# Editing a nanobody against a bacterial YCII-related domain

The surface this nanobody covers on its target, a bacterial YCII-related domain-containing protein, is made mainly of loops and helices and mixes nonpolar side chains with charged ones. All structures and binding changes described here are computational predictions, not experimental observations.

Target sequence: MPTYFAVRRVRGPAWIATAPMRDQALWAEHAAFMNTLAAEGFVLLGGPLGTGEEVLLVIDAASEDIIRARLAADPWTDTRLLVIKSVQPWTVLLEGRAGPQDPHK

Starting nanobody: EVQLVESGGGLVKPGGSLRLSCAASGFTASDSVGFWFRQAPGKEREFVSAILRNGRIFYADSVKGRFTISRDNAKNSLYLQMNSLRAEDTAVYYCVTVPRDDDDDDAYWGQGTLVTVSS

A model of the two together, with the target as the first chain:
């Protein structure tokens, strides 16, 4: 059964409150890591919520344990620049948009 | 009580070298992420280098090839070897550590040590 996950991360204790995300320590390494996960189809969607103090990832993975293991390789995880707030299975009952091609492959 | 004390800053001519030290107490540095940050006059703090718990090392592009971070677990200390110094490296350098224990909500900052690169 396919299960997407909603993964929420929040700013951790190493975050510099007065600096934007792109100026945080290890931004380039973090962005490259996340781009790799997106290219692999592991992260389907990602981005900041609201005022940007929390980020949401929509992840295609078999379990929470796999997600935590993959995200542990993110330089921002070990440095606690971002901290995982929750990992929740998410059942999609409604898809309202069709892309230029069939979005469900 | 967690304390970080930086030393080794000073005045040096362009092209020179300095070695910064950061002595840690109140926690085990080998279980912590170590950072060096710097803040030039009138600018925001900026990332310089990090060493992760597993030993992975990162540098800001502006210092790659010139600076080397290291950790001495026996001395509970973090170091920054700075070579080929330039005027733009002038800043207060801060040692920062993030301990492993999630019960501790803070990153810990040293007082800073001034590095001045001037002809």
């Amino acid at each position: 059964m396919p299960t997407y996950f909603a993964v929420r991360r929040v700013r951790g204790p190493a975050w510099i409150a007065t600096a934007p995300m792109r100026d945080q320590a290890l931004w380039a390494e973090h962005a490259a890591f996340m781009n790799t996960l997106a290219a692999e189809g592991f992260v389907l969607l990602g981005g900041p919520l609201g005022t940007g103090e929390e980020v949401l990832l929509v992840i295609d993975a078999a379990s929470e344990d796999i997600i935590r293991a993959r995200l542990a390789a993110d330089p921002w995880t070990d440095t606690r620049l971002l901290v995982i707030k929750s990992v929740q299975p998410w059942t999609v009952l409604l898809e309202g948009r069709a892309g230029p091609q069939d979005p469900h492959k | 009580e967690v304390q970080l004390v930086e030393s080794g800053g000073g005045l040096v001519k362009p092209g020179g070298s300095l070695r910064l030290s950061c002595a840690a107490s109140g926690f085990t540095a080998s279980d912590s992420v170590g950072f060096w940050f710097r803040q030039a006059p009138g600018k925001e703090r900026e990332f310089v280098s990090a060493i992760l718990r597993n030993g992975r090392i990162f540098y800001a592009d502006s210092v790659k090839g010139r600076f080397t971070i290291s950790r001495d677990n026996a001395k509970n200390s973090l170091y920054l070897q700075m070579n080929s110094l330039r005027a733009e490296d002038t800043a207060v350098y801060y040692c920062v550590t993030v301990p492993r224990d999630d019960d501790d909500d803070d990153a810990y900052w040293g007082q800073g040590t001034l590095v001045t690169v001037s002809s």

Numbering runs sequentially along each chain, without an antibody scheme, and residues belong to the binder unless marked as the target's. Initially, CDR1 rests against target Ala14, Ala25, Asp78 and Thr79. CDR2 meets target Leu26, Glu29, Pro75 and Asp78, CDR3 reaches target Pro13 and Arg80, and the framework covers target Ile16, Thr18, Ala25 and Leu26. Each mutant is compared with the parent sequence, the best design so far, and only improvements are carried forward.

Mutant 1. The p.Arg56Gly + p.Asp102Pro change seems to do nothing to predicted binding. Glycine gives up a glancing contact with target Ala73 and Pro75, while the Pro102 backbone gains a hydrogen bond to target Arg80 and Val98 settles against target Ala14. These shifts bring no net benefit, and the starting design stays.

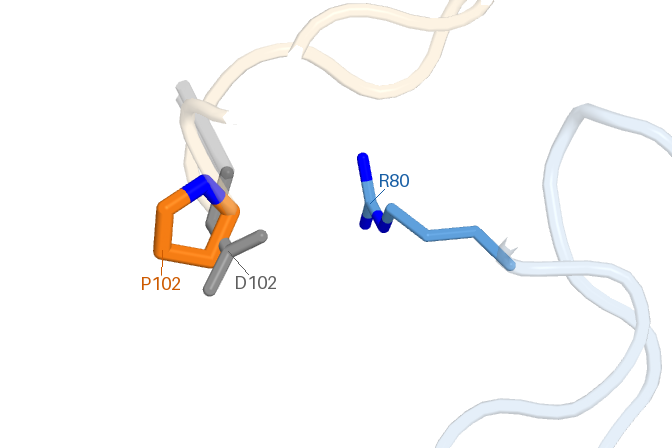
The p.Asp102Pro edit beside target Arg80, with the old side chain gray, the new one orange and the target blue. In every panel, a dashed line is a polar contact in that particular model; some don't hold up in repeat predictions, and the text doesn't count them.

Mutant 2. Assessed with p.Asn54Asp + p.Asp106Tyr, the binder is predicted to outperform the parent sequence. Arg53 gains packing against target Asp78, but Asp54 brings a like charge near that same residue, and Tyr106 only grazes target Pro13, as the aspartate did. The contacts do not clearly explain the gain. Both edits are kept.

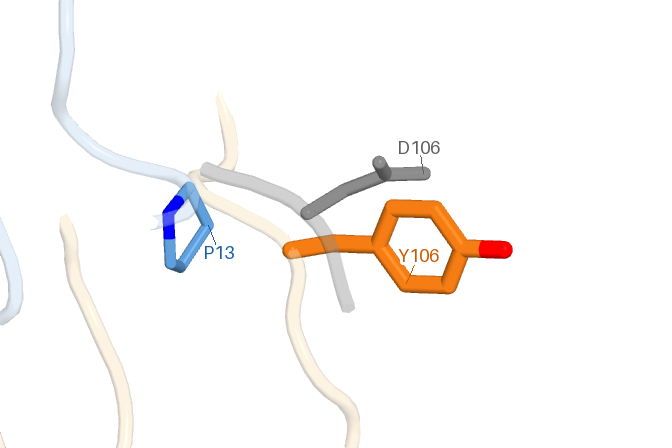
The p.Asp106Tyr edit beside target Pro13.

Mutant 3. With p.Pro99Leu + p.Asp104Lys, modelled binding is likely tighter. Neither new CDR3 residue holds a lasting contact, so the effect may be indirect, through loop shape or charge. Asp105 now rests on target Pro13, although Val33 leaves target Asp78, and Arg53 and Arg100 lie near the similarly charged target Arg80. Both edits join the parent sequence.

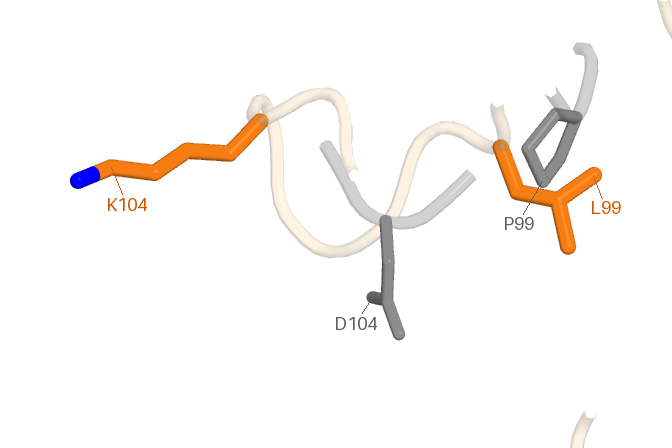
The p.Pro99Leu + p.Asp104Lys edits, with the old binder overlaid on the new pose.

Mutant 4. The expected effect of p.Phe35Asn + p.Arg53Trp is much weaker binding. In the parent sequence, Phe35 of CDR1 lies against target Ala14 and Thr79, while Arg53 of CDR2 hydrogen-bonds to target Asp78. The mutant cannot be placed reliably on the target, so the loss of aromatic packing or of arginine's bonding is only an inferred cause.

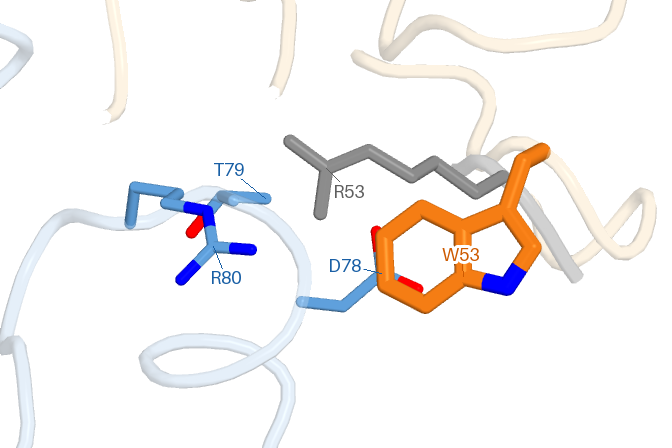
The p.Arg53Trp edit overlaid on the earlier pose, with target Asp78, Thr79 and Arg80.

Mutant 5. In the computation, p.Leu52Tyr + p.Arg56Tyr is predicted to weaken binding greatly. Leu52 of CDR2 fits against target Pro75, Asp78 and Thr79, and Arg56 donates a hydrogen bond to the backbone of target Ala73. Two bulky rings may crowd this helical patch, but no dependable model of the complex is available to check.

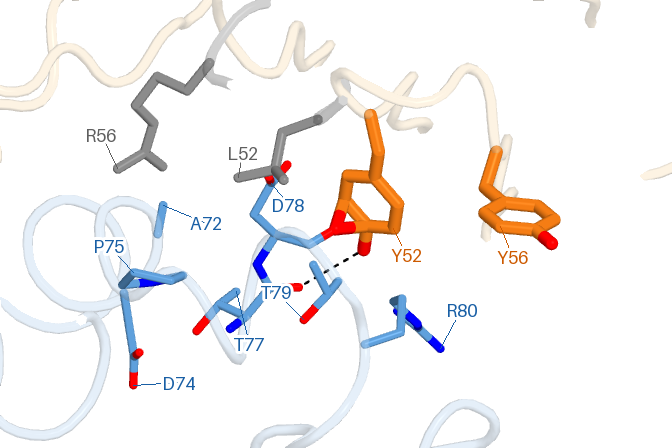
The p.Leu52Tyr + p.Arg56Tyr edits among target residues including Pro75, Asp78 and Thr79.

Mutant 6. The binder carrying p.Phe35Tyr + p.Arg53Asp falls far short of the parent sequence in predicted binding. Its position on the target is uncertain. Plausibly, the added hydroxyl fits poorly against target Ala14 and Thr79, or Asp53 is repelled by target Asp78, to which the arginine was hydrogen-bonded.

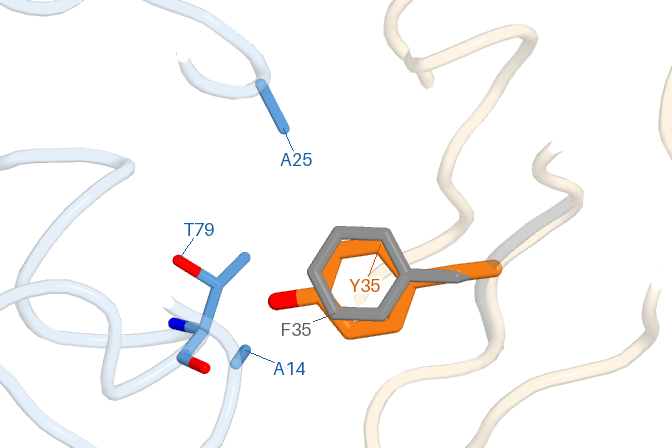
The p.Phe35Tyr edit overlaid on the earlier pose, with target Ala14, Ala25 and Thr79.

Mutant 7. The p.Arg56Ile + p.Ala107Trp change seems to hurt predicted binding badly. An isoleucine side chain cannot hydrogen-bond to target Ala73, and tryptophan may be too large where Ala107 of CDR3 meets target Pro13. Both explanations are tentative, because no trustworthy bound arrangement emerges.

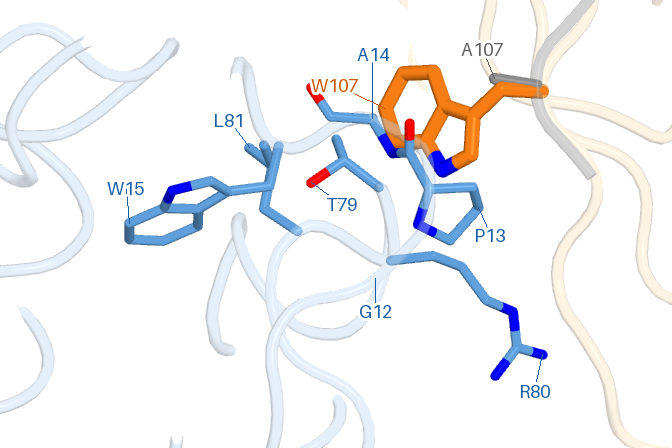
The p.Ala107Trp edit overlaid on the earlier pose, with target residues including Pro13, Ala14 and Arg80.

Mutant 8. Assessed with p.Leu52Asn + p.Tyr59Arg, the binder is predicted to underperform by a wide margin. Asn52 hydrogen-bonds to target Asp78 but gives up leucine's packing on target Pro75 and Thr79. Arg53 loses its hold on target Asp78, which instead forms a salt bridge with Arg56. Position 59 only brushes target Glu29 in either form. New polar contacts apparently cannot replace the original fit.

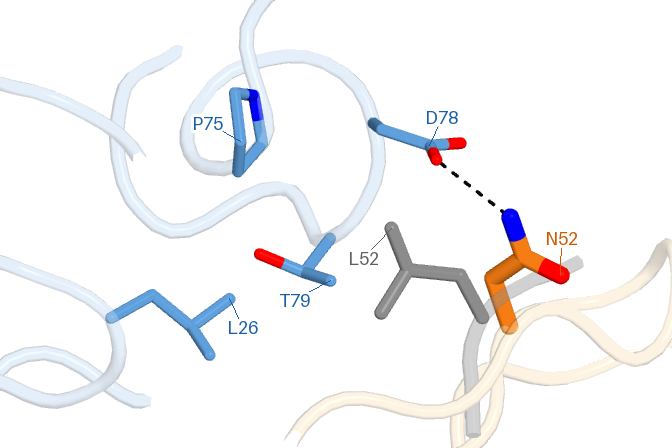
The p.Leu52Asn edit with target Leu26, Pro75, Asp78 and Thr79.

Mutant 9. With p.Phe58Arg + p.Val98Gln, modelled binding is likely much looser. Phe58 of CDR2 normally covers target Leu26, Glu29 and Pro75, and Val98 of CDR3 touches target Pro13 and Arg80. Polar replacements probably spoil this packing, although the mutant's own contacts cannot be assigned.

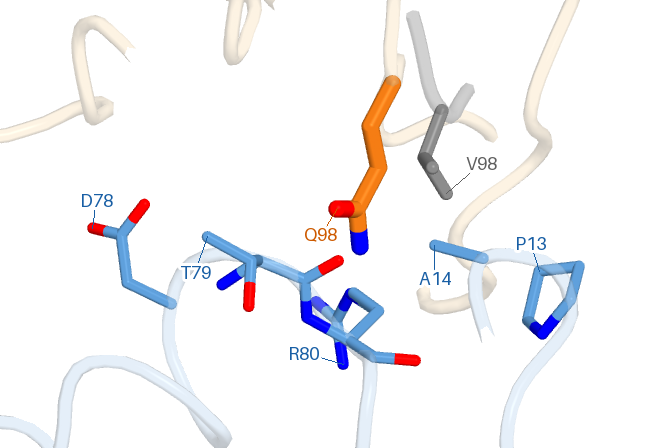
The p.Val98Gln edit overlaid on the earlier pose, with target residues including Pro13 and Arg80.

Mutant 10. The expected effect of p.Phe35Tyr + p.Arg56Asp is far weaker binding. Tyrosine again adds a hydroxyl near target Ala14 and Thr79, and aspartate cannot donate arginine's hydrogen bond to target Ala73. With no reliable complex, either edit could be responsible.

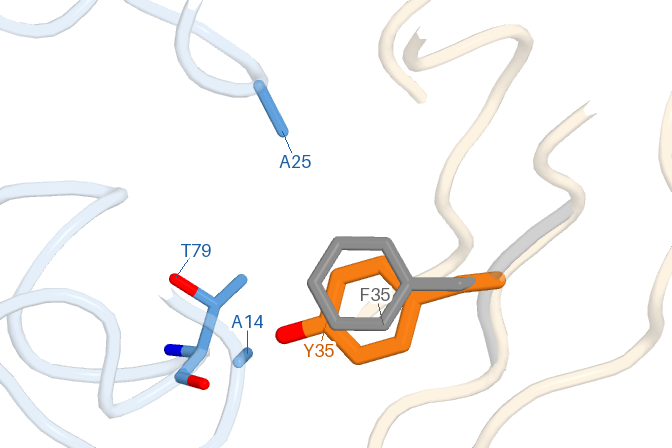
The p.Phe35Tyr edit on the earlier pose, beside target Ala14, Ala25 and Thr79.

Mutant 11. In the computation, p.Ala29Val + p.Arg53His is predicted to strengthen binding. His53 keeps arginine's packing and backbone-mediated hydrogen bonds with target Asp78, adds a bond to its side chain, and removes a positive charge from beside target Arg80. Position 29 in CDR1 stays off the interface, making histidine the likelier, though unproven, contributor. Both edits are carried forward.

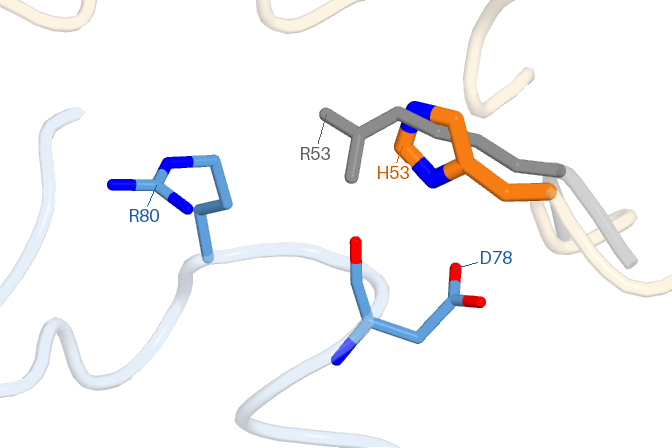
The p.Arg53His edit with target Asp78 and Arg80.

Mutant 12. The binder carrying p.His53Tyr + p.Asp105Gln trails the parent sequence greatly in predicted binding. Tyr53 still bonds to the side chain of target Asp78 but loses the backbone-mediated bonds. Gln105 forfeits aspartate's salt bridge to target Arg80 and only skims that residue and target Pro13 and Val83. Both losses may matter.

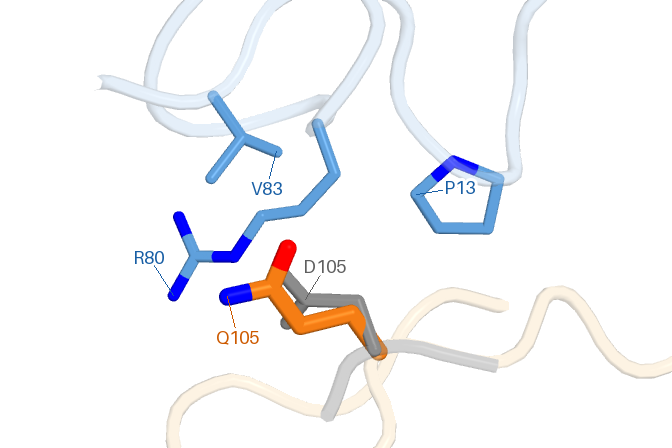
The p.Asp105Gln edit with target Pro13, Arg80 and Val83.

Mutant 13. The p.His53Arg + p.Tyr106Ser change seems to hurt predicted binding severely. Arg53 forms a salt bridge with target Asp78, but loses some of histidine's hydrogen bonding and returns positive charge to the vicinity of target Arg80. Leu52 also slips off target Pro75. Ser106, like tyrosine, scarcely reaches target Pro13, yet it may share responsibility.

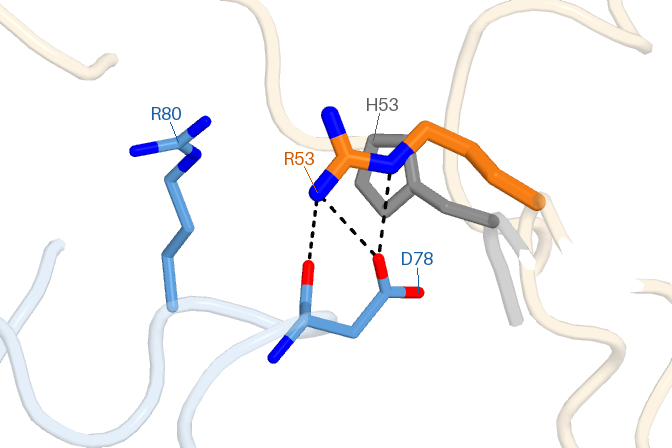
The p.His53Arg edit with target Asp78 and Arg80.

Mutant 14. Assessed with p.Val33Asn + p.Ala107Tyr, the binder is predicted to perform far below the parent sequence. Small nonpolar groups on target Thr79 and Pro13 give way to an amide and a large ring, respectively. A mismatch of polarity or size is plausible, but the bound geometry is unresolved.

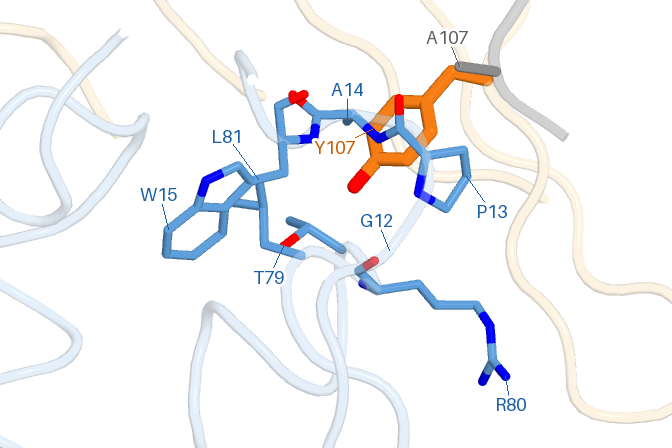
The p.Ala107Tyr edit overlaid on the earlier pose, with target residues including Pro13, Ala14 and Thr79.

Mutant 15. With p.Ser30Gly + p.Gly34Leu, modelled binding is likely tighter. Neither CDR1 position makes a persistent target contact before or after, so contacts do not explain the result. The edits might help position the neighbouring Val33 and Phe35. Both enter the parent sequence.

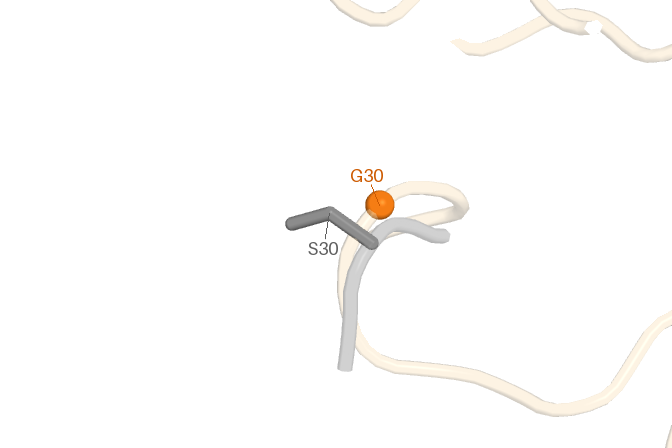
The p.Ser30Gly edit, with no target residue near enough to draw.

Mutant 16. The expected effect of p.Tyr106Thr + p.Ala107Val is much weaker binding. No convincing complex results. Even valine may be too bulky where alanine meets target Pro13, or Tyr106 may support CDR3 despite its marginal contact with that proline.

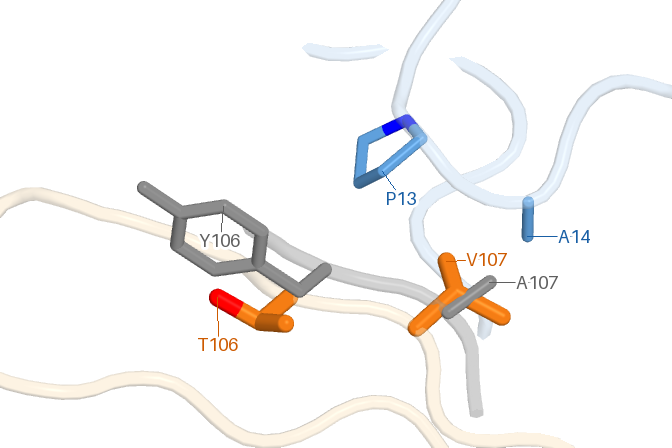
The p.Tyr106Thr + p.Ala107Val edits with target Pro13 and Ala14.

Mutant 17. In the computation, p.Leu52Ser + p.Tyr106Thr is predicted to weaken binding sharply. Like asparagine earlier, Ser52 bonds to target Asp78 but abandons target Pro75 and Thr79, and the hydrogen bonds of His53 rearrange. Thr106 remains at the edge of target Pro13. The repeated pattern suggests that leucine's nonpolar fit matters.

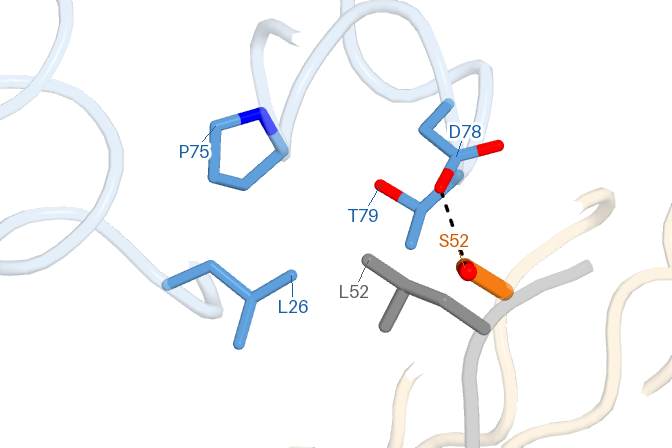
The p.Leu52Ser edit with target Leu26, Pro75, Asp78 and Thr79.

Mutant 18. The binder carrying p.His53Asn + p.Ala107Glu lags far behind the parent sequence in predicted binding. Its placement is doubtful, but asparagine may fail to reproduce histidine's bonds to target Asp78, and glutamate brings bulk and charge to alanine's nonpolar contact with target Pro13.

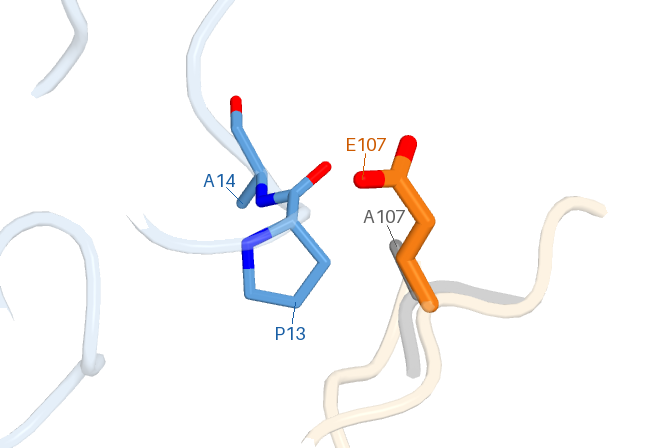
The p.Ala107Glu edit overlaid on the earlier pose, with target Pro13 and Ala14.

The best design overall is mutant 15, which has a confidently modelled interface and is predicted to bind far better than the start. It carries p.Ala29Val + p.Ser30Gly + p.Gly34Leu + p.Arg53His + p.Asn54Asp + p.Pro99Leu + p.Asp104Lys + p.Asp106Tyr.

Final nanobody: EVQLVESGGGLVKPGGSLRLSCAASGFTVGDSVLFWFRQAPGKEREFVSAILHDGRIFYADSVKGRFTISRDNAKNSLYLQMNSLRAEDTAVYYCVTVLRDDDKDYAYWGQGTLVTVSS

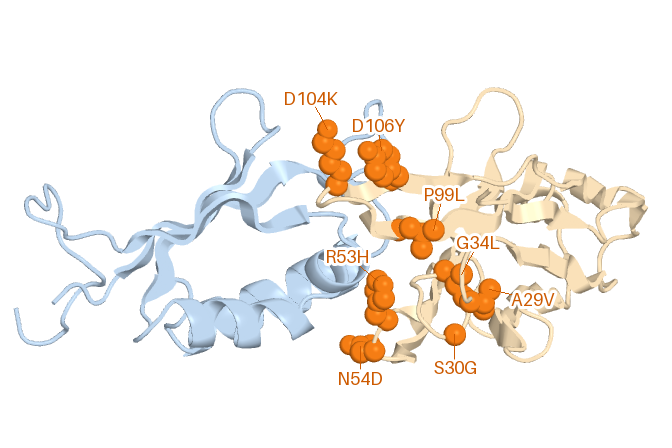
The final complex, with the target pale blue, the binder pale orange and side chains that differ from the start as orange spheres.

Because edits always come in pairs, preferences at single positions are inferences. The predictions favor nonpolar packing: Val33 and Phe35 on target Thr79, Leu52 and Phe58 around target Pro75, and Val98 and a small Ala107 on target Pro13. The framework's Phe37, Glu44, Arg45, Phe47 and Trp109 cover target Ile16, Thr18, Ala25 and Leu26, though alternatives there are untested. Among polar contacts, the predictions favor histidine at 53 for target Asp78, an acid at 105 for target Arg80, and possibly a donor at 56 for target Ala73, although glycine there is tolerated in the starting background. They also favor keeping Tyr106 and the accepted CDR1 and CDR3 edits that make little direct contact. They disfavor enlarging Ala107, adding polarity at 33, 35, 52, 58 or 98, and placing a large ring or an acid at 53.